Changes to a nanobody against a plasmid stabilization system protein

The target was a plasmid stabilization system protein from Hyphomicrobiales: MQQLPVYYLREALSDIENIFAYVLKQSQSAVVAIRFVERIYNRCEKIGNAPSGGVKRDDLAQGIRLVPFEKTAVILYRIENQTVQITNIFAGGRDYAAILRHKENDDPV

The starting nanobody, numbered sequentially along its chain like the target, was: QVQLQESGGGLVQAGGSLRLSCAVSGITGRQKFMYWYRQAPGKQRELVAIIFKGGFKVYADSAKGRFTISRDNTKNTVYLQMDNLKPEDTAVYYCNANVPYEDYWGQGTQVTVSS

Modelled complex:
Amino acid sequence: MQQLPVYYLREALSDIENIFAYVLKQSQSAVVAIRFVERIYNRCEKIGNAPSGGVKRDDLAQGIRLVPFEKTAVILYRIENQTVQITNIFAGGRDYAAILRHKENDDPV
Amino acid sequence: QVQLQESGGGLVQAGGSLRLSCAVSGITGRQKFMYWYRQAPGKQRELVAIIFKGGFKVYADSAKGRFTISRDNTKNTVYLQMDNLKPEDTAVYYCNANVPYEDYWGQGTQVTVSS
Repeated sequence: MQQLPVYYLREALSDIENIFAYVLKQSQSAVVAIRFVERIYNRCEKIGNAPSGGVKRDDLAQGIRLVPFEKTAVILYRIENQTVQITNIFAGGRDYAAILRHKENDDPV
Repeated sequence: QVQLQESGGGLVQAGGSLRLSCAVSGITGRQKFMYWYRQAPGKQRELVAIIFKGGFKVYADSAKGRFTISRDNTKNTVYLQMDNLKPEDTAVYYCNANVPYEDYWGQGTQVTVSS
């Protein structure tokens, strides 16, 4: 059973902070927002216990895998240099494939 | 072994200041966020301030404008600077370090603000 350390890219950290801010605003509760972000971090770290368990999505970007989180979010990661690197966390039930395609295009800002 | 050591509590006059420290050992760099909460006798525990690994900070309404959370990564220490203290700030202050799957708590430090 392969266990790998988990690291977070800057975009993933920013995604988590933005999710915290959103949940805090919507719930008006710091406790609710803290607990939600705790669960996100816990899920991210669990990837390191079984790094090959995520769905391969090379169609989105080379080497990308994903796991779902609580039906409302997806966690994207890749395995590099014998580590799990969390690249993004997309929330809100949005089509993450569309979001990633927009990031690759010369689309309007 | 993971340990959190709070310090800096004590008795202070209203309007005064205290700086709480939370020194963390055994989890260098693994904590995702850290926060202070407090509990006064007969009251529910309440969040005071939180700081995320990336530096993002949030404060409870009761702390905004008076308290500042900060972190020194080289010392693995989180601080709570408390200014313009009021008697209602009297409580035991606890530090928490969130590491995946586990929460680590300090033993608490008493802050008493006299009028």

All structures and outcomes here are computed predictions, and none has been tested by experiment.

The first round made Phe52Met in the nanobody's CDR2, and predicted affinity was reduced. Phe52 had rested against the target's Phe20, whereas methionine lay against target Val37 and Tyr41, and the nanobody's Lys32 picked up target Asn42. The new contacts apparently did not make up for losing the pairing of aromatic rings.

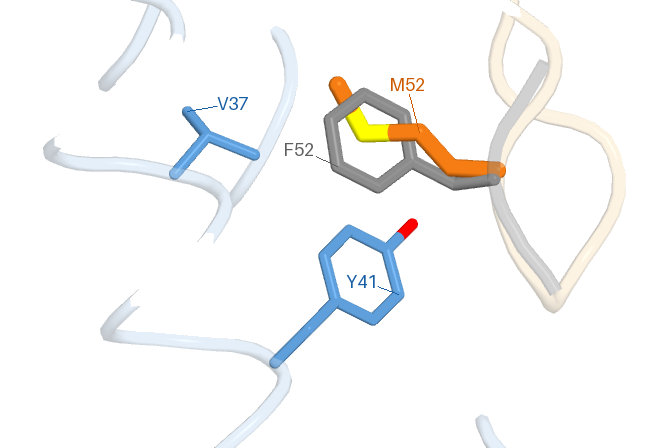
Phe52Met with target Val37 and Tyr41, the old binder overlaid on the new pose; in the close-ups the old side chain is gray, the new one orange and the target blue. Dashes in these pictures mark polar contacts in a single prediction; the text goes by what most predictions agree on, which may be fewer bonds.

Our calculations indicated that Gly55Lys, also in CDR2, strongly disfavored complex formation. The glycine had only grazed target Glu17, and although lysine might have paired with that acid, the variant could not be placed with confidence. The loop may need glycine's small size or backbone freedom.

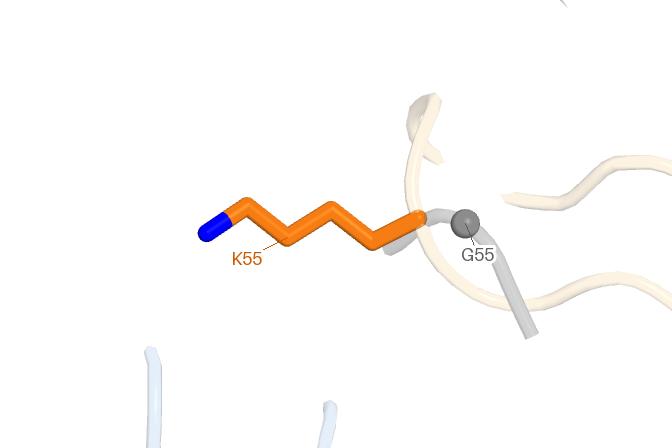
Gly55Lys, with no target residue near enough to draw.

With Lys57Ile in CDR2, predicted binding improved. Neither side chain touched the target consistently, so the effect was presumably indirect, perhaps through isoleucine's preference for an extended backbone. Elsewhere, the nanobody's Tyr35 replaced its Ile50 against target Ile34, framework Leu47 met target Ala30, and Asp103 in CDR3 formed a salt bridge with target Arg35. This design became the current lead.

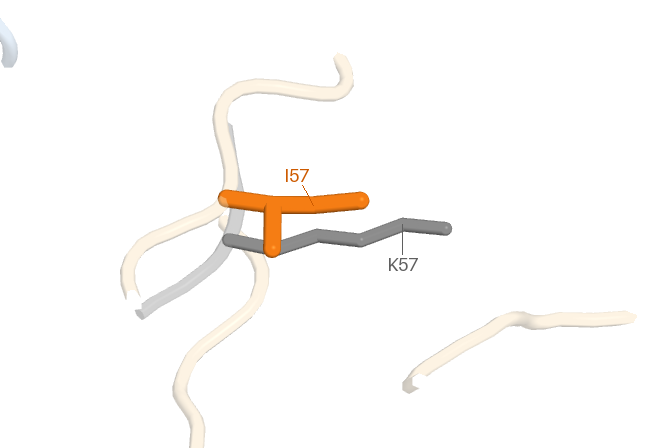
Lys57Ile, with no target residue within drawing range.

Modelled binding was weaker after Tyr35Phe in CDR1. The ring still lay on target Ile34, now joined by the nanobody's Ile50, but Phe33 left that residue, and Leu47 and Ile50 lost target Ala30 and Phe20, respectively. Removing the hydroxyl seemed to disturb the neighboring packing more than the ring's own.

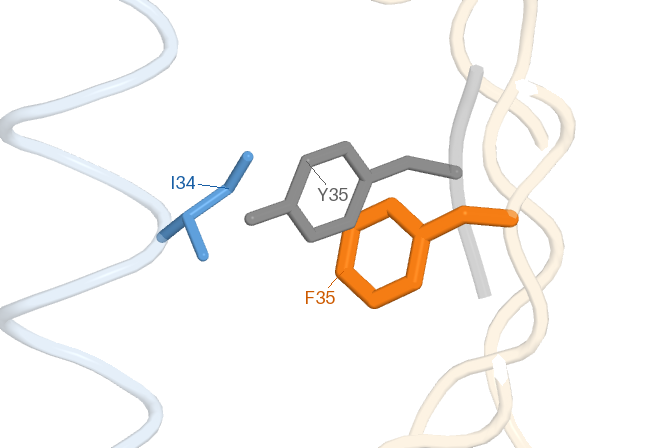
Tyr35Phe beside target Ile34.

Predicted affinity also fell after Phe52Tyr. The ring left target Glu17 and Phe20 for Val37 and Tyr41, and hydrogen-bonded to the backbone of Ile34. The pose shifted, bringing new hydrogen bonds elsewhere but costing the nanobody's Lys32 its salt bridge to target Glu45 and Phe33 its packing on target Ile34 and Val37. Satisfying the hydroxyl may have pulled the nanobody out of a better fit.

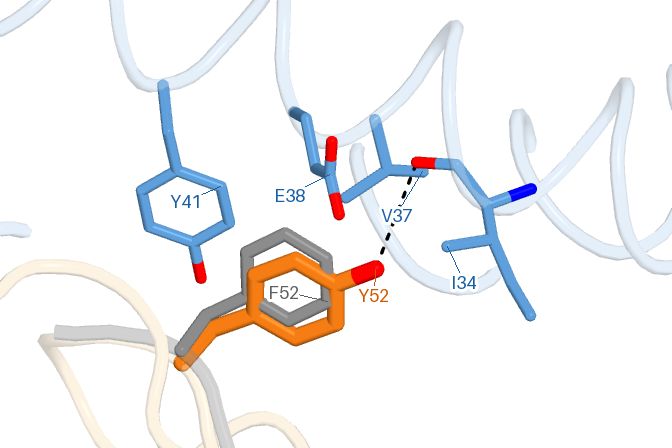
Phe52Tyr with target Ile34, Val37, Glu38 and Tyr41, the old binder overlaid on the new pose.

The calculations indicated that Phe52Lys heavily disfavored the complex. Where phenylalanine had packed on target Glu17 and Phe20, lysine gave no reliable pose. A flexible, charged chain was probably a poor substitute for a ring on this largely hydrophobic patch, even with an acid nearby.

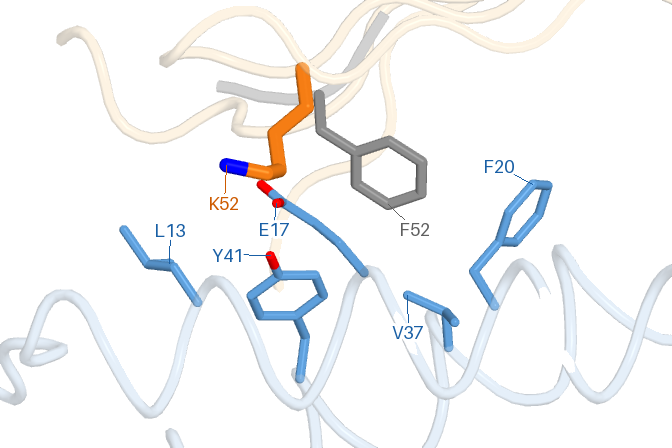
Phe52Lys overlaid on the earlier design's pose, with target Leu13, Glu17, Phe20, Val37 and Tyr41.

Lys32Ile, in CDR1, left predicted binding about the same. Lysine had packed on target Tyr8 and Tyr41 and formed a salt bridge with Glu45, while isoleucine simply packed on Tyr41 and Glu45 in a shifted pose. The salt bridge thus looked dispensable, and the current lead stood.

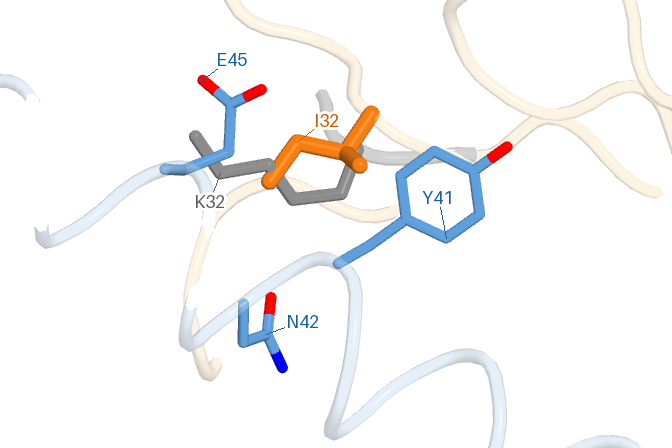
Lys32Ile with target Tyr41, Asn42 and Glu45, the old binder overlaid on the new pose.

Binding was expected to weaken after Phe33Gln, next door in CDR1. Phenylalanine had covered target Ile34, Val37, Glu38 and Tyr41, but glutamine only brushed Tyr41. The pose moved, and the nanobody's Lys32, Tyr35 and Leu47 lost packing too. A polar amide seemingly could not replace a broad nonpolar face against this helix.

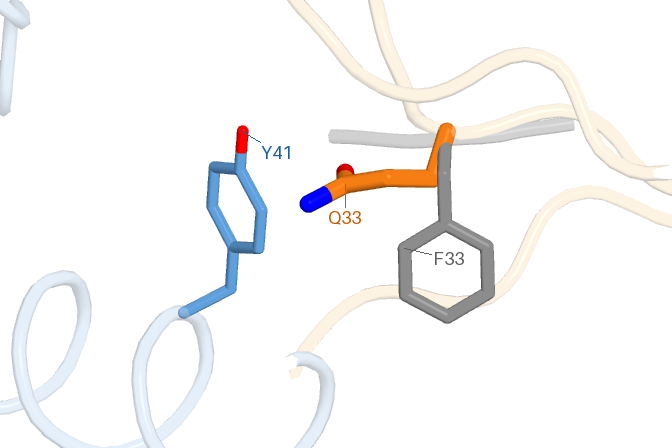
Phe33Gln with target Tyr41, the old binder overlaid on the new pose.

Computed affinity dropped sharply after Phe33Tyr. Tyrosine kept target Ile34, Val37 and Tyr41 and added a hydrogen bond to the Ile34 backbone, but no longer packed on Glu38. In CDR3, Asn98 also lost its packing on Glu38, and Tyr101 its hydrogen bond to the backbone of target Lys46. The site may be too snug for a hydroxyl, though these small differences hardly explained so large a loss.

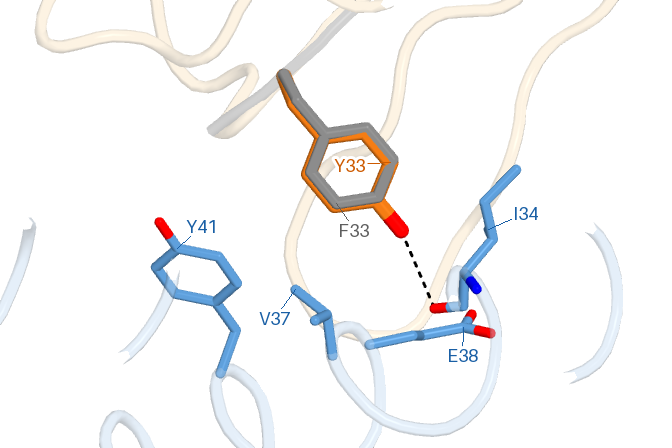
Phe33Tyr with target Ile34, Val37, Glu38 and Tyr41.

Our calculations indicated that Pro100Ala, in CDR3, strongly disfavored complex formation. Proline had sat against target Glu45, and alanine made no lasting contact. As the pose shifted, the nanobody's Lys32 lost target Tyr41 and Glu45, and Phe33 lost target Ile34. Proline restricts the backbone, so it may have been holding the loop in shape as well.

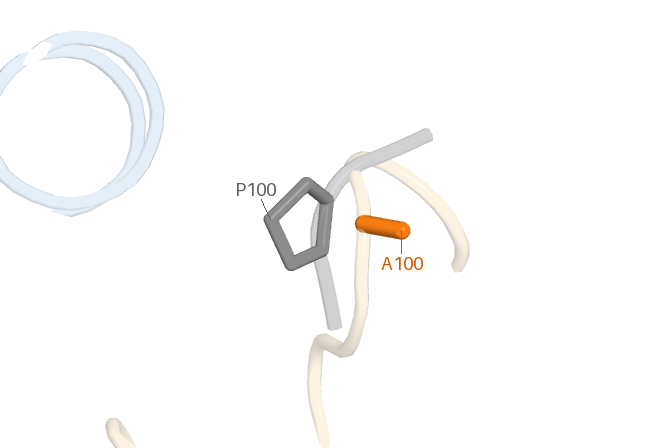
Pro100Ala, the old binder overlaid on the new pose, with no target residue near enough to draw.

With Tyr35Thr, predicted binding was essentially unaffected, and the current lead was kept. Threonine gave up the contact with target Ile34, while the nanobody's Tyr101 lost a hydrogen bond to the backbone of target Asn42 and Asp103 lost its salt bridge to target Arg35. A ring here therefore seemed optional, but the contacts did not explain why threonine fared better than phenylalanine.

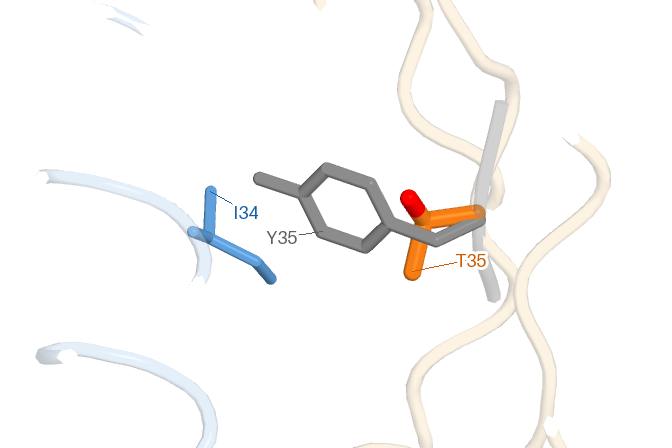
Tyr35Thr beside target Ile34.

Modelled binding was reduced after Pro100Ile. Despite its bulk, isoleucine did not take over proline's contact with target Glu45, and the pose shifted with the same losses at the nanobody's Lys32 and Phe33 as alanine had caused. Hydrophobicity alone apparently could not stand in for proline's geometry.

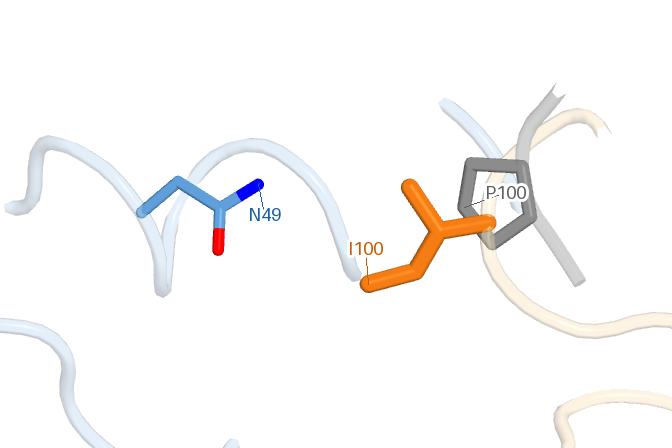
Pro100Ile with target Asn49, the old binder overlaid on the new pose.

Predicted affinity declined after Ile50Val in CDR2. Isoleucine had packed on target Phe20, whereas valine, a carbon shorter, merely skimmed target Ile34. The pose shifted, and the nanobody's Phe33 came off target Ile34 and Val37. The extra reach of isoleucine probably helped seat this side of the interface.

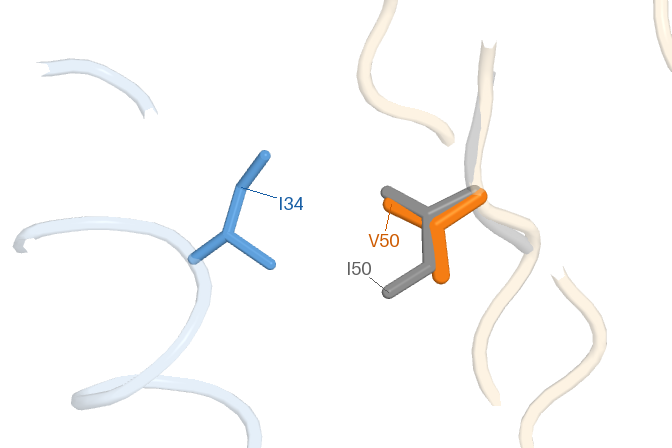
Ile50Val with target Ile34, the old binder overlaid on the new pose.

The calculations indicated that Phe52Leu greatly disfavored the complex. Leucine touched target Glu17 and Phe20 just as phenylalanine had, and the nanobody's Ile50 gained target Ile34, so the contacts alone did not account for this. Together with methionine, tyrosine and lysine, it suggested a need for a flat, wholly nonpolar ring.

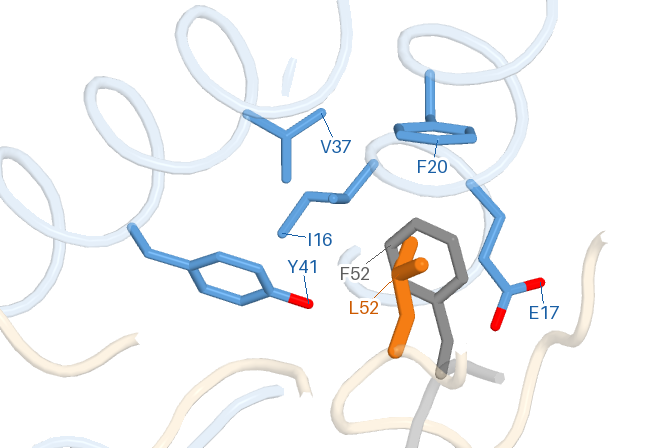
Phe52Leu with target Ile16, Glu17, Phe20, Val37 and Tyr41.

With Pro100Lys, predicted binding suffered badly. Lysine might have paired with target Glu45, on which proline had packed, but it found no steady partner. The pose shifted and the nanobody's Lys32 and Phe33 again lost contacts, consistent with a loop that depended on proline's shape.

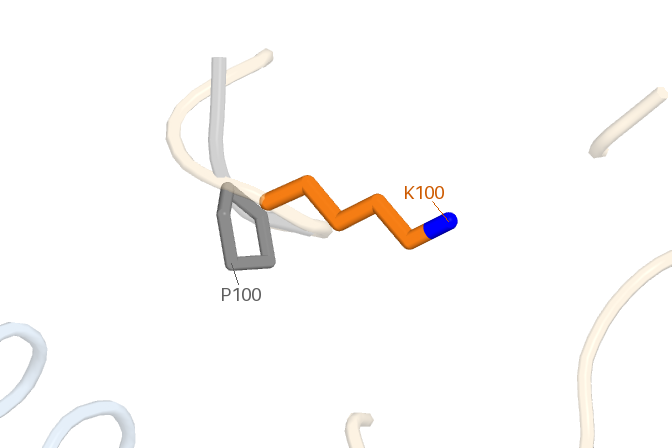
Pro100Lys, the old binder overlaid on the new pose, with no target residue within drawing range.

Modelled binding improved after Asn98Tyr in CDR3. Asparagine had packed against and hydrogen-bonded to target Glu38. Tyrosine kept that packing, extended it to target Tyr41, and hydrogen-bonded to target Asn42 and the Glu38 backbone. A ring with a polar tip likely suited this mixed surface well enough to outweigh the lost salt bridge between the nanobody's Lys32 and target Glu45. This design became the current lead.

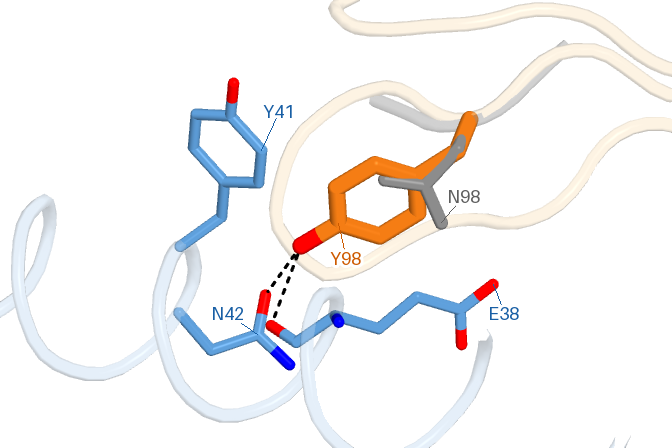
Asn98Tyr with target Glu38, Tyr41 and Asn42.

The best design overall carried Lys57Ile/Asn98Tyr and was predicted to bind far better than the starting nanobody, with moderate confidence in its interface: QVQLQESGGGLVQAGGSLRLSCAVSGITGRQKFMYWYRQAPGKQRELVAIIFKGGFIVYADSAKGRFTISRDNTKNTVYLQMDNLKPEDTAVYYCNAYVPYEDYWGQGTQVTVSS

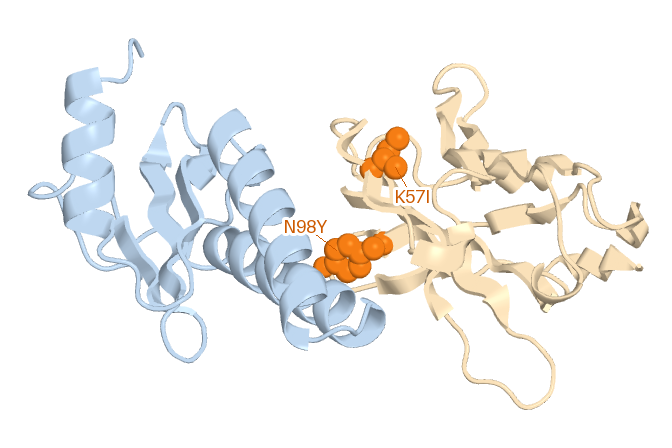
The final complex, with the target pale blue, the binder pale orange and the side chains that differ from the start shown as orange spheres.

The predictions favored a binder that covered the target's helical face with closely fitted nonpolar side chains: Phe33 on target Ile34, Glu38 and Tyr41, Phe52 on target Glu17 and Phe20, and Ile50 reaching Phe20 as well. In CDR3 they favored tyrosine at 98, packing and hydrogen-bonding across target Glu38, Tyr41 and Asn42, and proline at 100 against target Glu45. The nanobody's Tyr101 also hydrogen-bonded to target Asn42 and Lys46, but was never varied. Isoleucine was preferred to lysine at 57 without a steady contact of its own, while 32 tolerated isoleucine and 35 threonine, though not phenylalanine. The predictions argued against adding a hydroxyl to Phe33 or Phe52 or giving up either ring, shortening Ile50, replacing Pro100, and putting lysine at 52, 55 or 100 merely because a target glutamate lay nearby.